# Designing a nanobody against the GfsA carrier domain

The target is the carrier domain of polyketide synthase GfsA from Streptomyces halstedii.

Target sequence: PDPVETVRQLTAHVLGLTAAADVEMTRSFKDLGFDSLMSVELRDRLCAATGLSLATTLLYDHPSPAETAEFVRARL

Starting nanobody, numbered sequentially along the chain: EVQLVESGGGLVQPGRSLTLSCAASGFTIRGNFMGWYRQAPGKQRELVAAILDSRTYHADSVKGRFTISRDNAKNSIYLQMNSLRPEDTALYYCAADEGWPGFQYWGQGTQVTVSS

Modelled complex:
Amino acid sequence: PDPVETVRQLTAHVLGLTAAADVEMTRSFKDLGFDSLMSVELRDRLCAATGLSLATTLLYDHPSPAETAEFVRARL
Amino acid sequence: EVQLVESGGGLVQPGRSLTLSCAASGFTIRGNFMGWYRQAPGKQRELVAAILDSRTYHADSVKGRFTISRDNAKNSIYLQMNSLRPEDTALYYCAADEGWPGFQYWGQGTQVTVSS
Repeated sequence: PDPVETVRQLTAHVLGLTAAADVEMTRSFKDLGFDSLMSVELRDRLCAATGLSLATTLLYDHPSPAETAEFVRARL
Repeated sequence: EVQLVESGGGLVQPGRSLTLSCAASGFTIRGNFMGWYRQAPGKQRELVAAILDSRTYHADSVKGRFTISRDNAKNSIYLQMNSLRPEDTALYYCAADEGWPGFQYWGQGTQVTVSS
């Protein structure tokens, strides 16, 4: 499973998008419209999908889907 | 000056229920992110449930058994825990932040122990 695709699909899910290709991976989560609840949901779903123990500050420390995907990839 | 004070923990048998409460002072919960986290010995702190206005999220491990709720008049949140299991044993923390980028205030925790 490709970490970039995993992050894209879960980001789309949390945003309520029907097509994962519509996720602008280089835009910040804040600019994509994330709030605190969406952030904790995405992190929780990423932990479940990857089996990783990810910090609660994940989306703050890696503020775009692309940056988060790179971080996750480095840990797999 | 912000304080989050959890209560309602205890020792219970599997299958029983508990209600946890978290009272906030120095911080108004209306409009702000609030959540319950838990930490079992030797494990990392994990999300249990979160609430922002009328929207909630529950971790898959507790969905259908635990329900987060909020009472703005009492400046408090609650966690109704039904059908408790030994794996729910943990220190339960109330948490809050004031939006992005996720400043969080934490309580000291209330212990829940599920054992026969």

All structures and outcomes described here are computed predictions, not laboratory measurements.

## Leu52Phe

Leu52, in the binder's CDR2 loop, rests against the target's Asp35 and Leu37. What does an aromatic ring do here?

Result: A large predicted loss, with no reliable model of the complex. Phenylalanine is still hydrophobic, so its bulk or flat shape is the likely problem. The starting design stays.

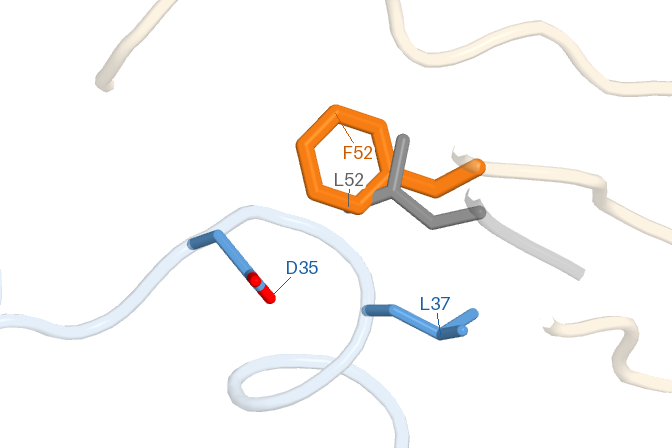
Leu52Phe, with the old side chain gray, the new one orange, and target residues Asp35 and Leu37 blue. Throughout, dashed lines are the polar contacts of just the one model drawn; a bond that most other predictions lack is treated as absent in the text.

## Phe33Tyr/Tyr57Asn

Phe33 in CDR1 touches target Ser36, Leu37 and Val40. Tyr57 in CDR2 lies against target Glu41 and Asp44, hydrogen-bonding to the latter. What follows when one gains a hydroxyl and the other loses its ring?

Result: The predicted loss is large, and the binder cannot be placed with confidence. Either substitution could be responsible, and neither is kept.

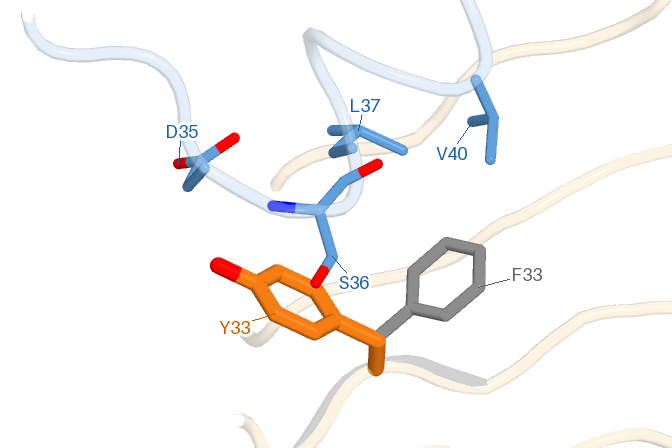
Phe33Tyr, overlaid on the earlier pose, beside target Asp35, Ser36, Leu37 and Val40.

## Phe33Tyr/Leu52Met

The binder's Phe33 and Leu52 both contact target Leu37. How does tyrosine fare alongside a flexible methionine?

Result: Another large predicted loss, without a dependable pose. The hydroxyl may be costly to bury, or methionine may fit less well than branched leucine.

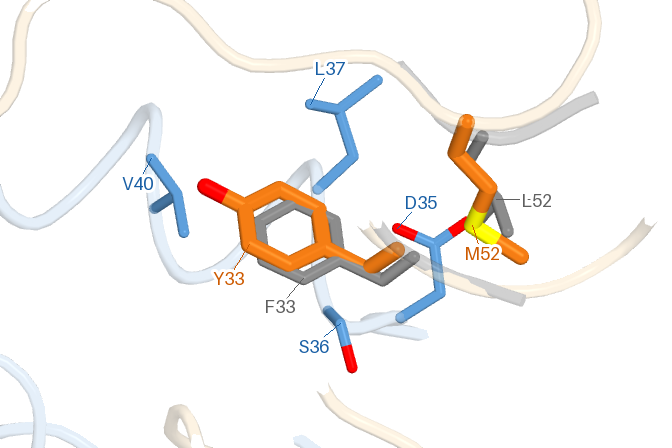
Phe33Tyr/Leu52Met near target Asp35, Ser36, Leu37 and Val40.

## Phe33Asn/Leu52Trp

Together, the same two binder residues cover target Asp35, Ser36, Leu37 and Val40. What if one shrinks while the other grows?

Result: This variant also suffers a large predicted loss, and no convincing complex emerges. Asparagine plausibly offers too little hydrophobic surface, and tryptophan too much bulk.

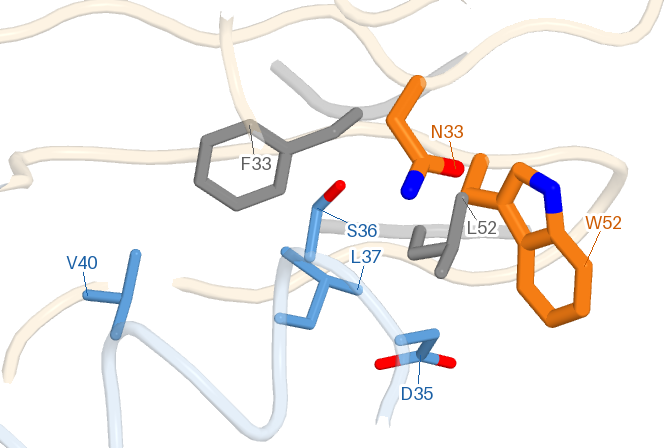
Phe33Asn/Leu52Trp with target Asp35, Ser36, Leu37 and Val40.

## Pro101Ser/Gln104Asp

In CDR3, Pro101 leans on target Tyr60, while Gln104 has no lasting target contact. What do serine and aspartate change?

Result: The prediction is essentially unchanged, so the starting design remains. Ser101 only grazes target Tyr60 and Asp104 finds no partner, suggesting that the proline contact contributes little.

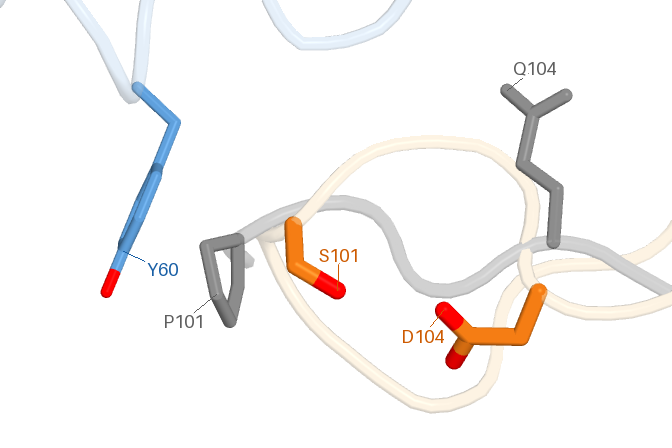
Pro101Ser/Gln104Asp and target Tyr60, with the old binder overlaid on the new pose.

## Thr56Ser/Asp97Ala

Thr56 in CDR2 brushes target Leu37, and Asp97 in CDR3 hydrogen-bonds to target Ser36. What comes of trimming both?

Result: A predicted gain, making this the best design so far. Ser56 keeps the faint contact, and Ala97 has no steady one. The contacts do not explain the gain, though burying aspartate's charge may cost more than its hydrogen bond repays.

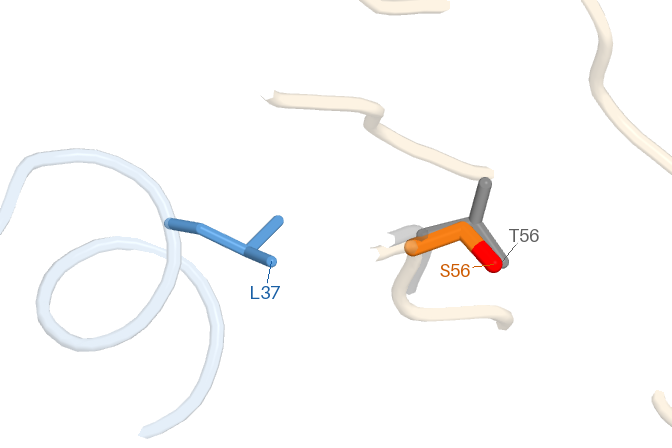
Thr56Ser beside target Leu37.

## Pro101Phe

Binder Pro101 sits against target Tyr60. How does phenylalanine compare next to that aromatic neighbor?

Result: There is no appreciable change, and proline stays. Phe101 reaches target Ser39 as well as Tyr60, but binder Trp100 loses its own contact with Ser39, so the effects may cancel.

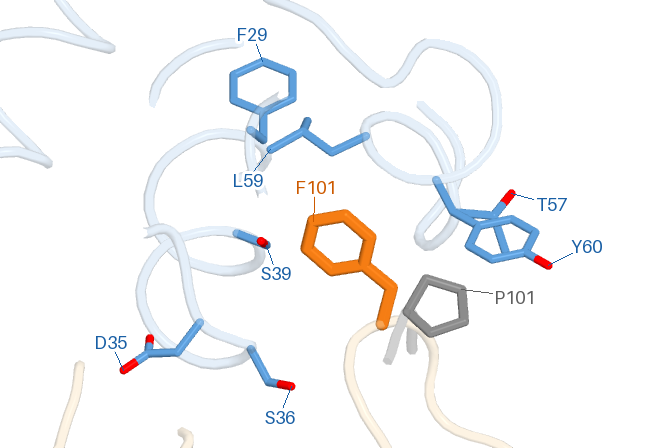
Pro101Phe among target residues including Ser39, Leu59 and Tyr60.

## Tyr57Asn

In the best design so far, Tyr57 lies along target Leu37, Glu41 and Asp44, with a hydrogen bond to Asp44. What does asparagine do on its own?

Result: It causes a large predicted loss and leaves the pose uncertain. Asparagine can form hydrogen bonds, but is probably too short to span these successive turns of the target helix.

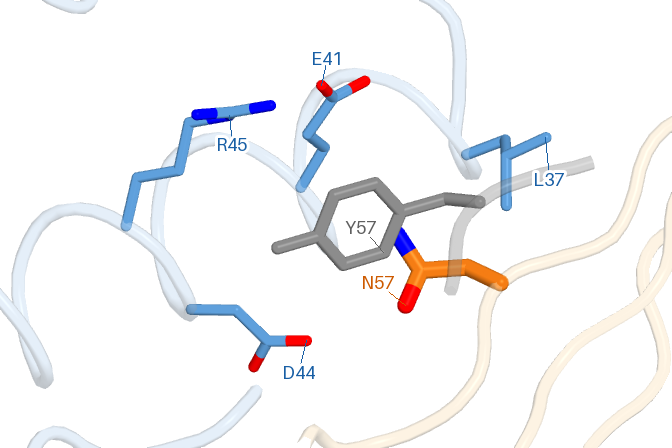
Tyr57Asn with target Leu37, Glu41, Asp44 and Arg45.

## Tyr57Leu/Pro101Ile

Binder Tyr57 spans that helix and bonds to target Asp44, while Pro101 meets target Tyr60. How do two branched hydrophobic residues compare?

Result: A predicted loss, though milder than with asparagine. Leu57 touches target Leu37, Val40 and Glu41, and Ile101 still meets Tyr60. The binder's Gly99 backbone gains a hydrogen bond to target Ser36, and its Trp106 reaches target Thr56. These additions may not make up for losing the bond to Asp44.

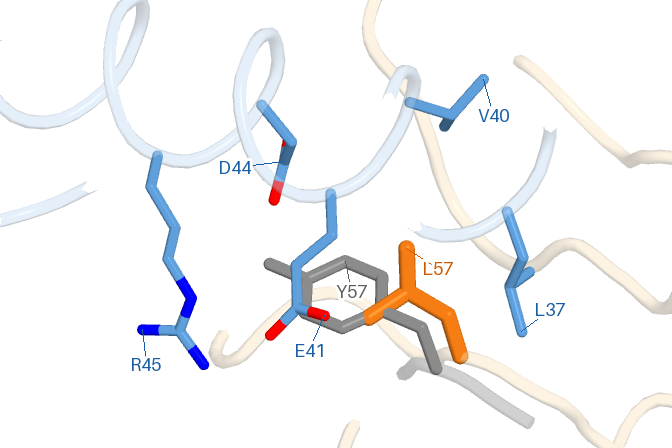
Tyr57Leu beside target Leu37, Val40, Glu41, Asp44 and Arg45.

## Ala59Asn/Trp100Thr

Ala59 in CDR2 hardly reaches target Asp44, whereas Trp100 in CDR3 spreads over target Phe29, Phe34, Asp35, Ser39 and Tyr60. What happens when both become small polar residues?

Result: The pair brings a predicted gain and is carried forward. Asn59 hydrogen-bonds to target Asp44, binder Asp60 gains a salt bridge with target Arg45, and Thr100 makes no stable contact. Tryptophan's broad footprint appears dispensable, but the gain cannot be assigned to either substitution.

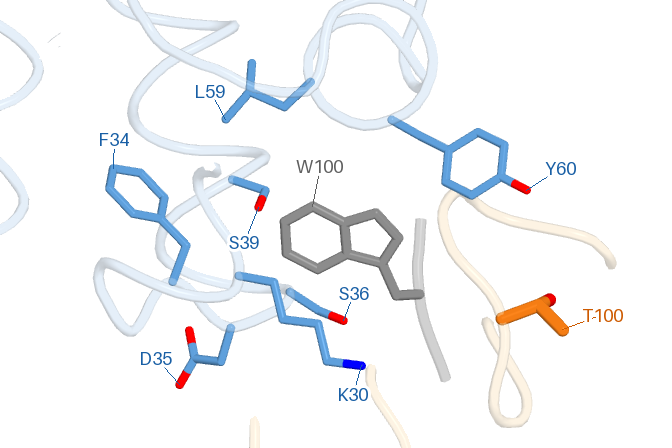
Trp100Thr with target residues including Phe34, Asp35, Ser39 and Tyr60.

## Ser56Val/Asn59Tyr

Binder Ser56 skims target Leu37, and Asn59 bonds to target Asp44. What is the effect of enlarging both?

Result: A large predicted loss follows, with no trustworthy pose. Tyrosine may crowd target Asp44, or valine may disturb the CDR2 loop.

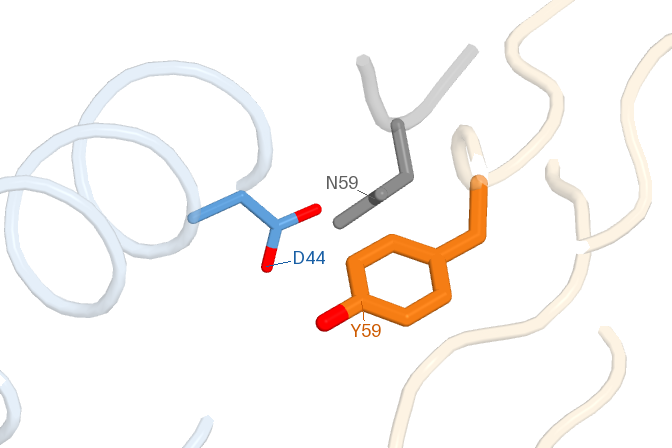
Asn59Tyr next to target Asp44.

## Leu52Arg

Binder Leu52 touches both acidic Asp35 and hydrophobic Leu37 on the target. How does a positive charge fare between them?

Result: The variant shows a large predicted loss and no settled placement. Arginine could in principle pair with Asp35, but this outcome and that of phenylalanine suggest a site suited to a compact hydrophobic residue.

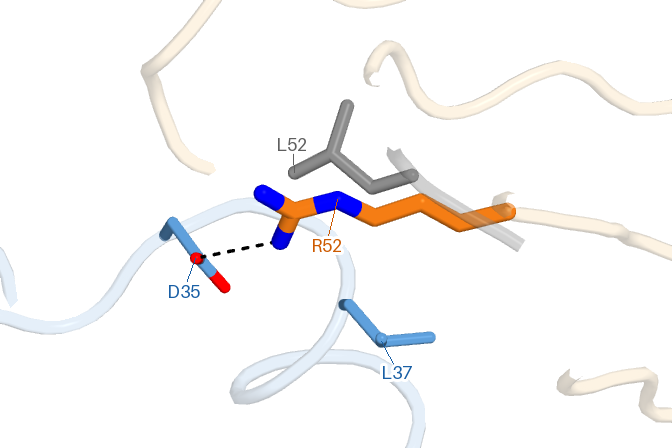
Leu52Arg near target Asp35 and Leu37.

## Arg55Lys/Tyr57His

Arg55 in CDR2 forms a salt bridge with target Asp35 and rests on Leu37, while binder Tyr57 contacts target Leu37, Glu41 and Asp44. What happens with replacements that keep a charge and a ring, respectively?

Result: Again the predicted loss is large, and the complex is not confidently modelled. Histidine may fall short of Asp44, or lysine may lack the geometry of arginine's flat charged group.

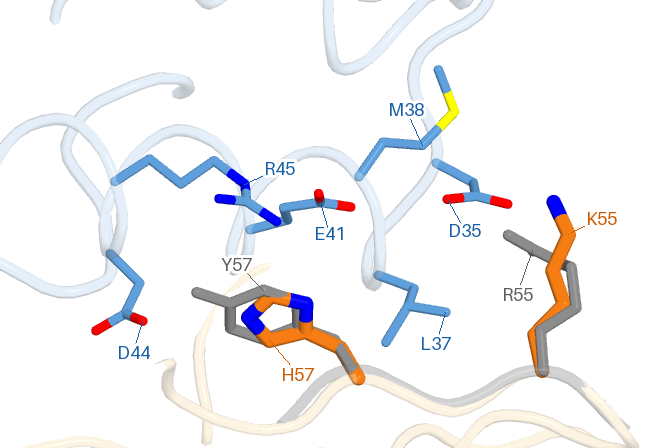
Arg55Lys/Tyr57His, overlaid on the earlier pose, with target residues including Asp35, Leu37, Glu41 and Asp44.

## Phe33Leu

Binder Phe33 covers Ser36, Leu37 and Val40 on the target helix. What does a smaller, nonaromatic hydrophobic residue do there?

Result: Leucine gives a predicted gain and joins the best design so far. It touches the same residues, while binder Phe103 now reaches target Val40 and binder Tyr57 loses contact with target Leu37. The smaller side chain may let its neighbors settle more comfortably around the helix.

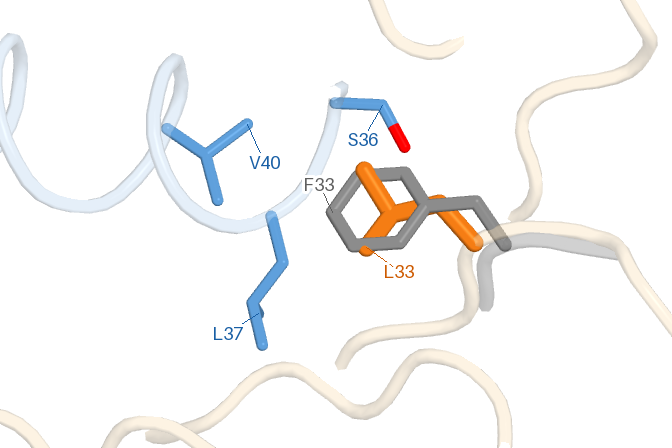
Phe33Leu against target Ser36, Leu37 and Val40.

## Pro101Val

Binder Pro101 still contacts target Tyr60. What difference does valine, of similar size, make?

Result: Practically none, and proline is retained. Val101 only brushes target Thr57 and Tyr60, again suggesting a tolerant position.

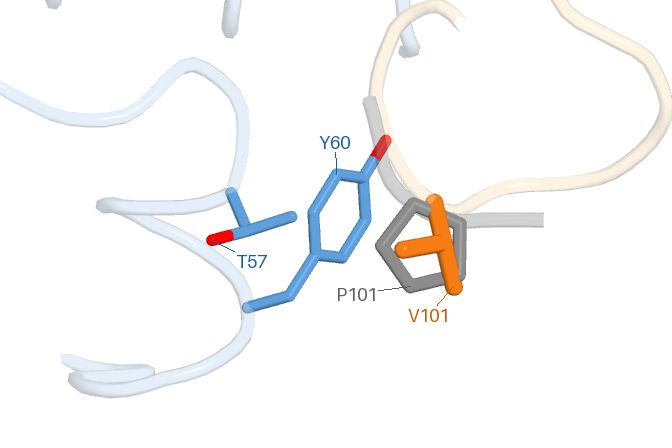
Pro101Val beside target Thr57 and Tyr60.

## Ser54Asp/Asn59Ala

Ser54 in CDR2 has no regular target partner, and Asn59 hydrogen-bonds to target Asp44. What follows from adding a charge at one and restoring alanine at the other?

Result: The prediction holds about level, and neither substitution is adopted. Asp54 makes no steady contact, and Ala59 scarcely reaches target Asp44. The Asn59 hydrogen bond therefore seems inessential.

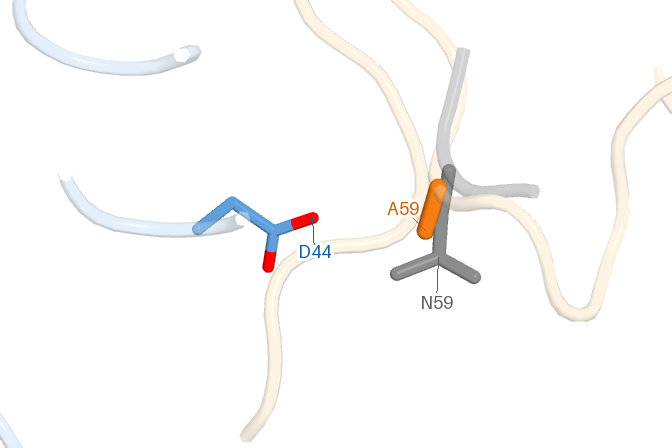
Asn59Ala near target Asp44.

## What the predictions favor

The best design overall carries Phe33Leu/Thr56Ser/Ala59Asn/Asp97Ala/Trp100Thr. It shows a large predicted gain over the start, with a confidently modelled interface.

Final sequence: EVQLVESGGGLVQPGRSLTLSCAASGFTIRGNLMGWYRQAPGKQRELVAAILDSRSYHNDSVKGRFTISRDNAKNSIYLQMNSLRPEDTALYYCAAAEGTPGFQYWGQGTQVTVSS

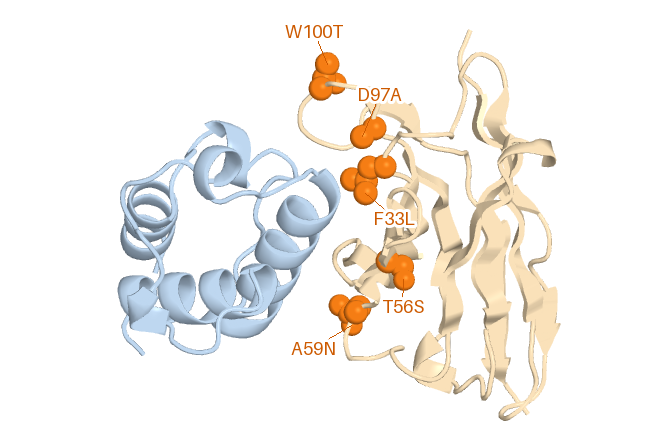
The final complex, with the target pale blue, the binder pale orange, and side chains that differ from the start as orange spheres.

The predictions favor compact hydrophobic side chains around target Leu37 and Val40, with leucine the best residue tried at binder positions 33 and 52. They also favor tyrosine at binder position 57, whose ring lies on the helix while it hydrogen-bonds to target Asp44. Salt bridges flank this patch, from binder Arg55 to target Asp35 and from binder Asp60 to target Arg45, though neither is tested alone.

CDR3 appears less demanding. Position 101 accepts varied side chains, and the paired substitutions that remove Asp97 and Trp100 bring predicted gains despite lost contacts. In CDR2, position 59 accommodates either asparagine or alanine.

The clearest things to avoid in the binder are phenylalanine or arginine at position 52 and shortening Tyr57. Tyrosine or asparagine at 33, lysine at 55, valine at 56 and tyrosine at 59 also warrant caution, although their predicted losses all come from paired substitutions.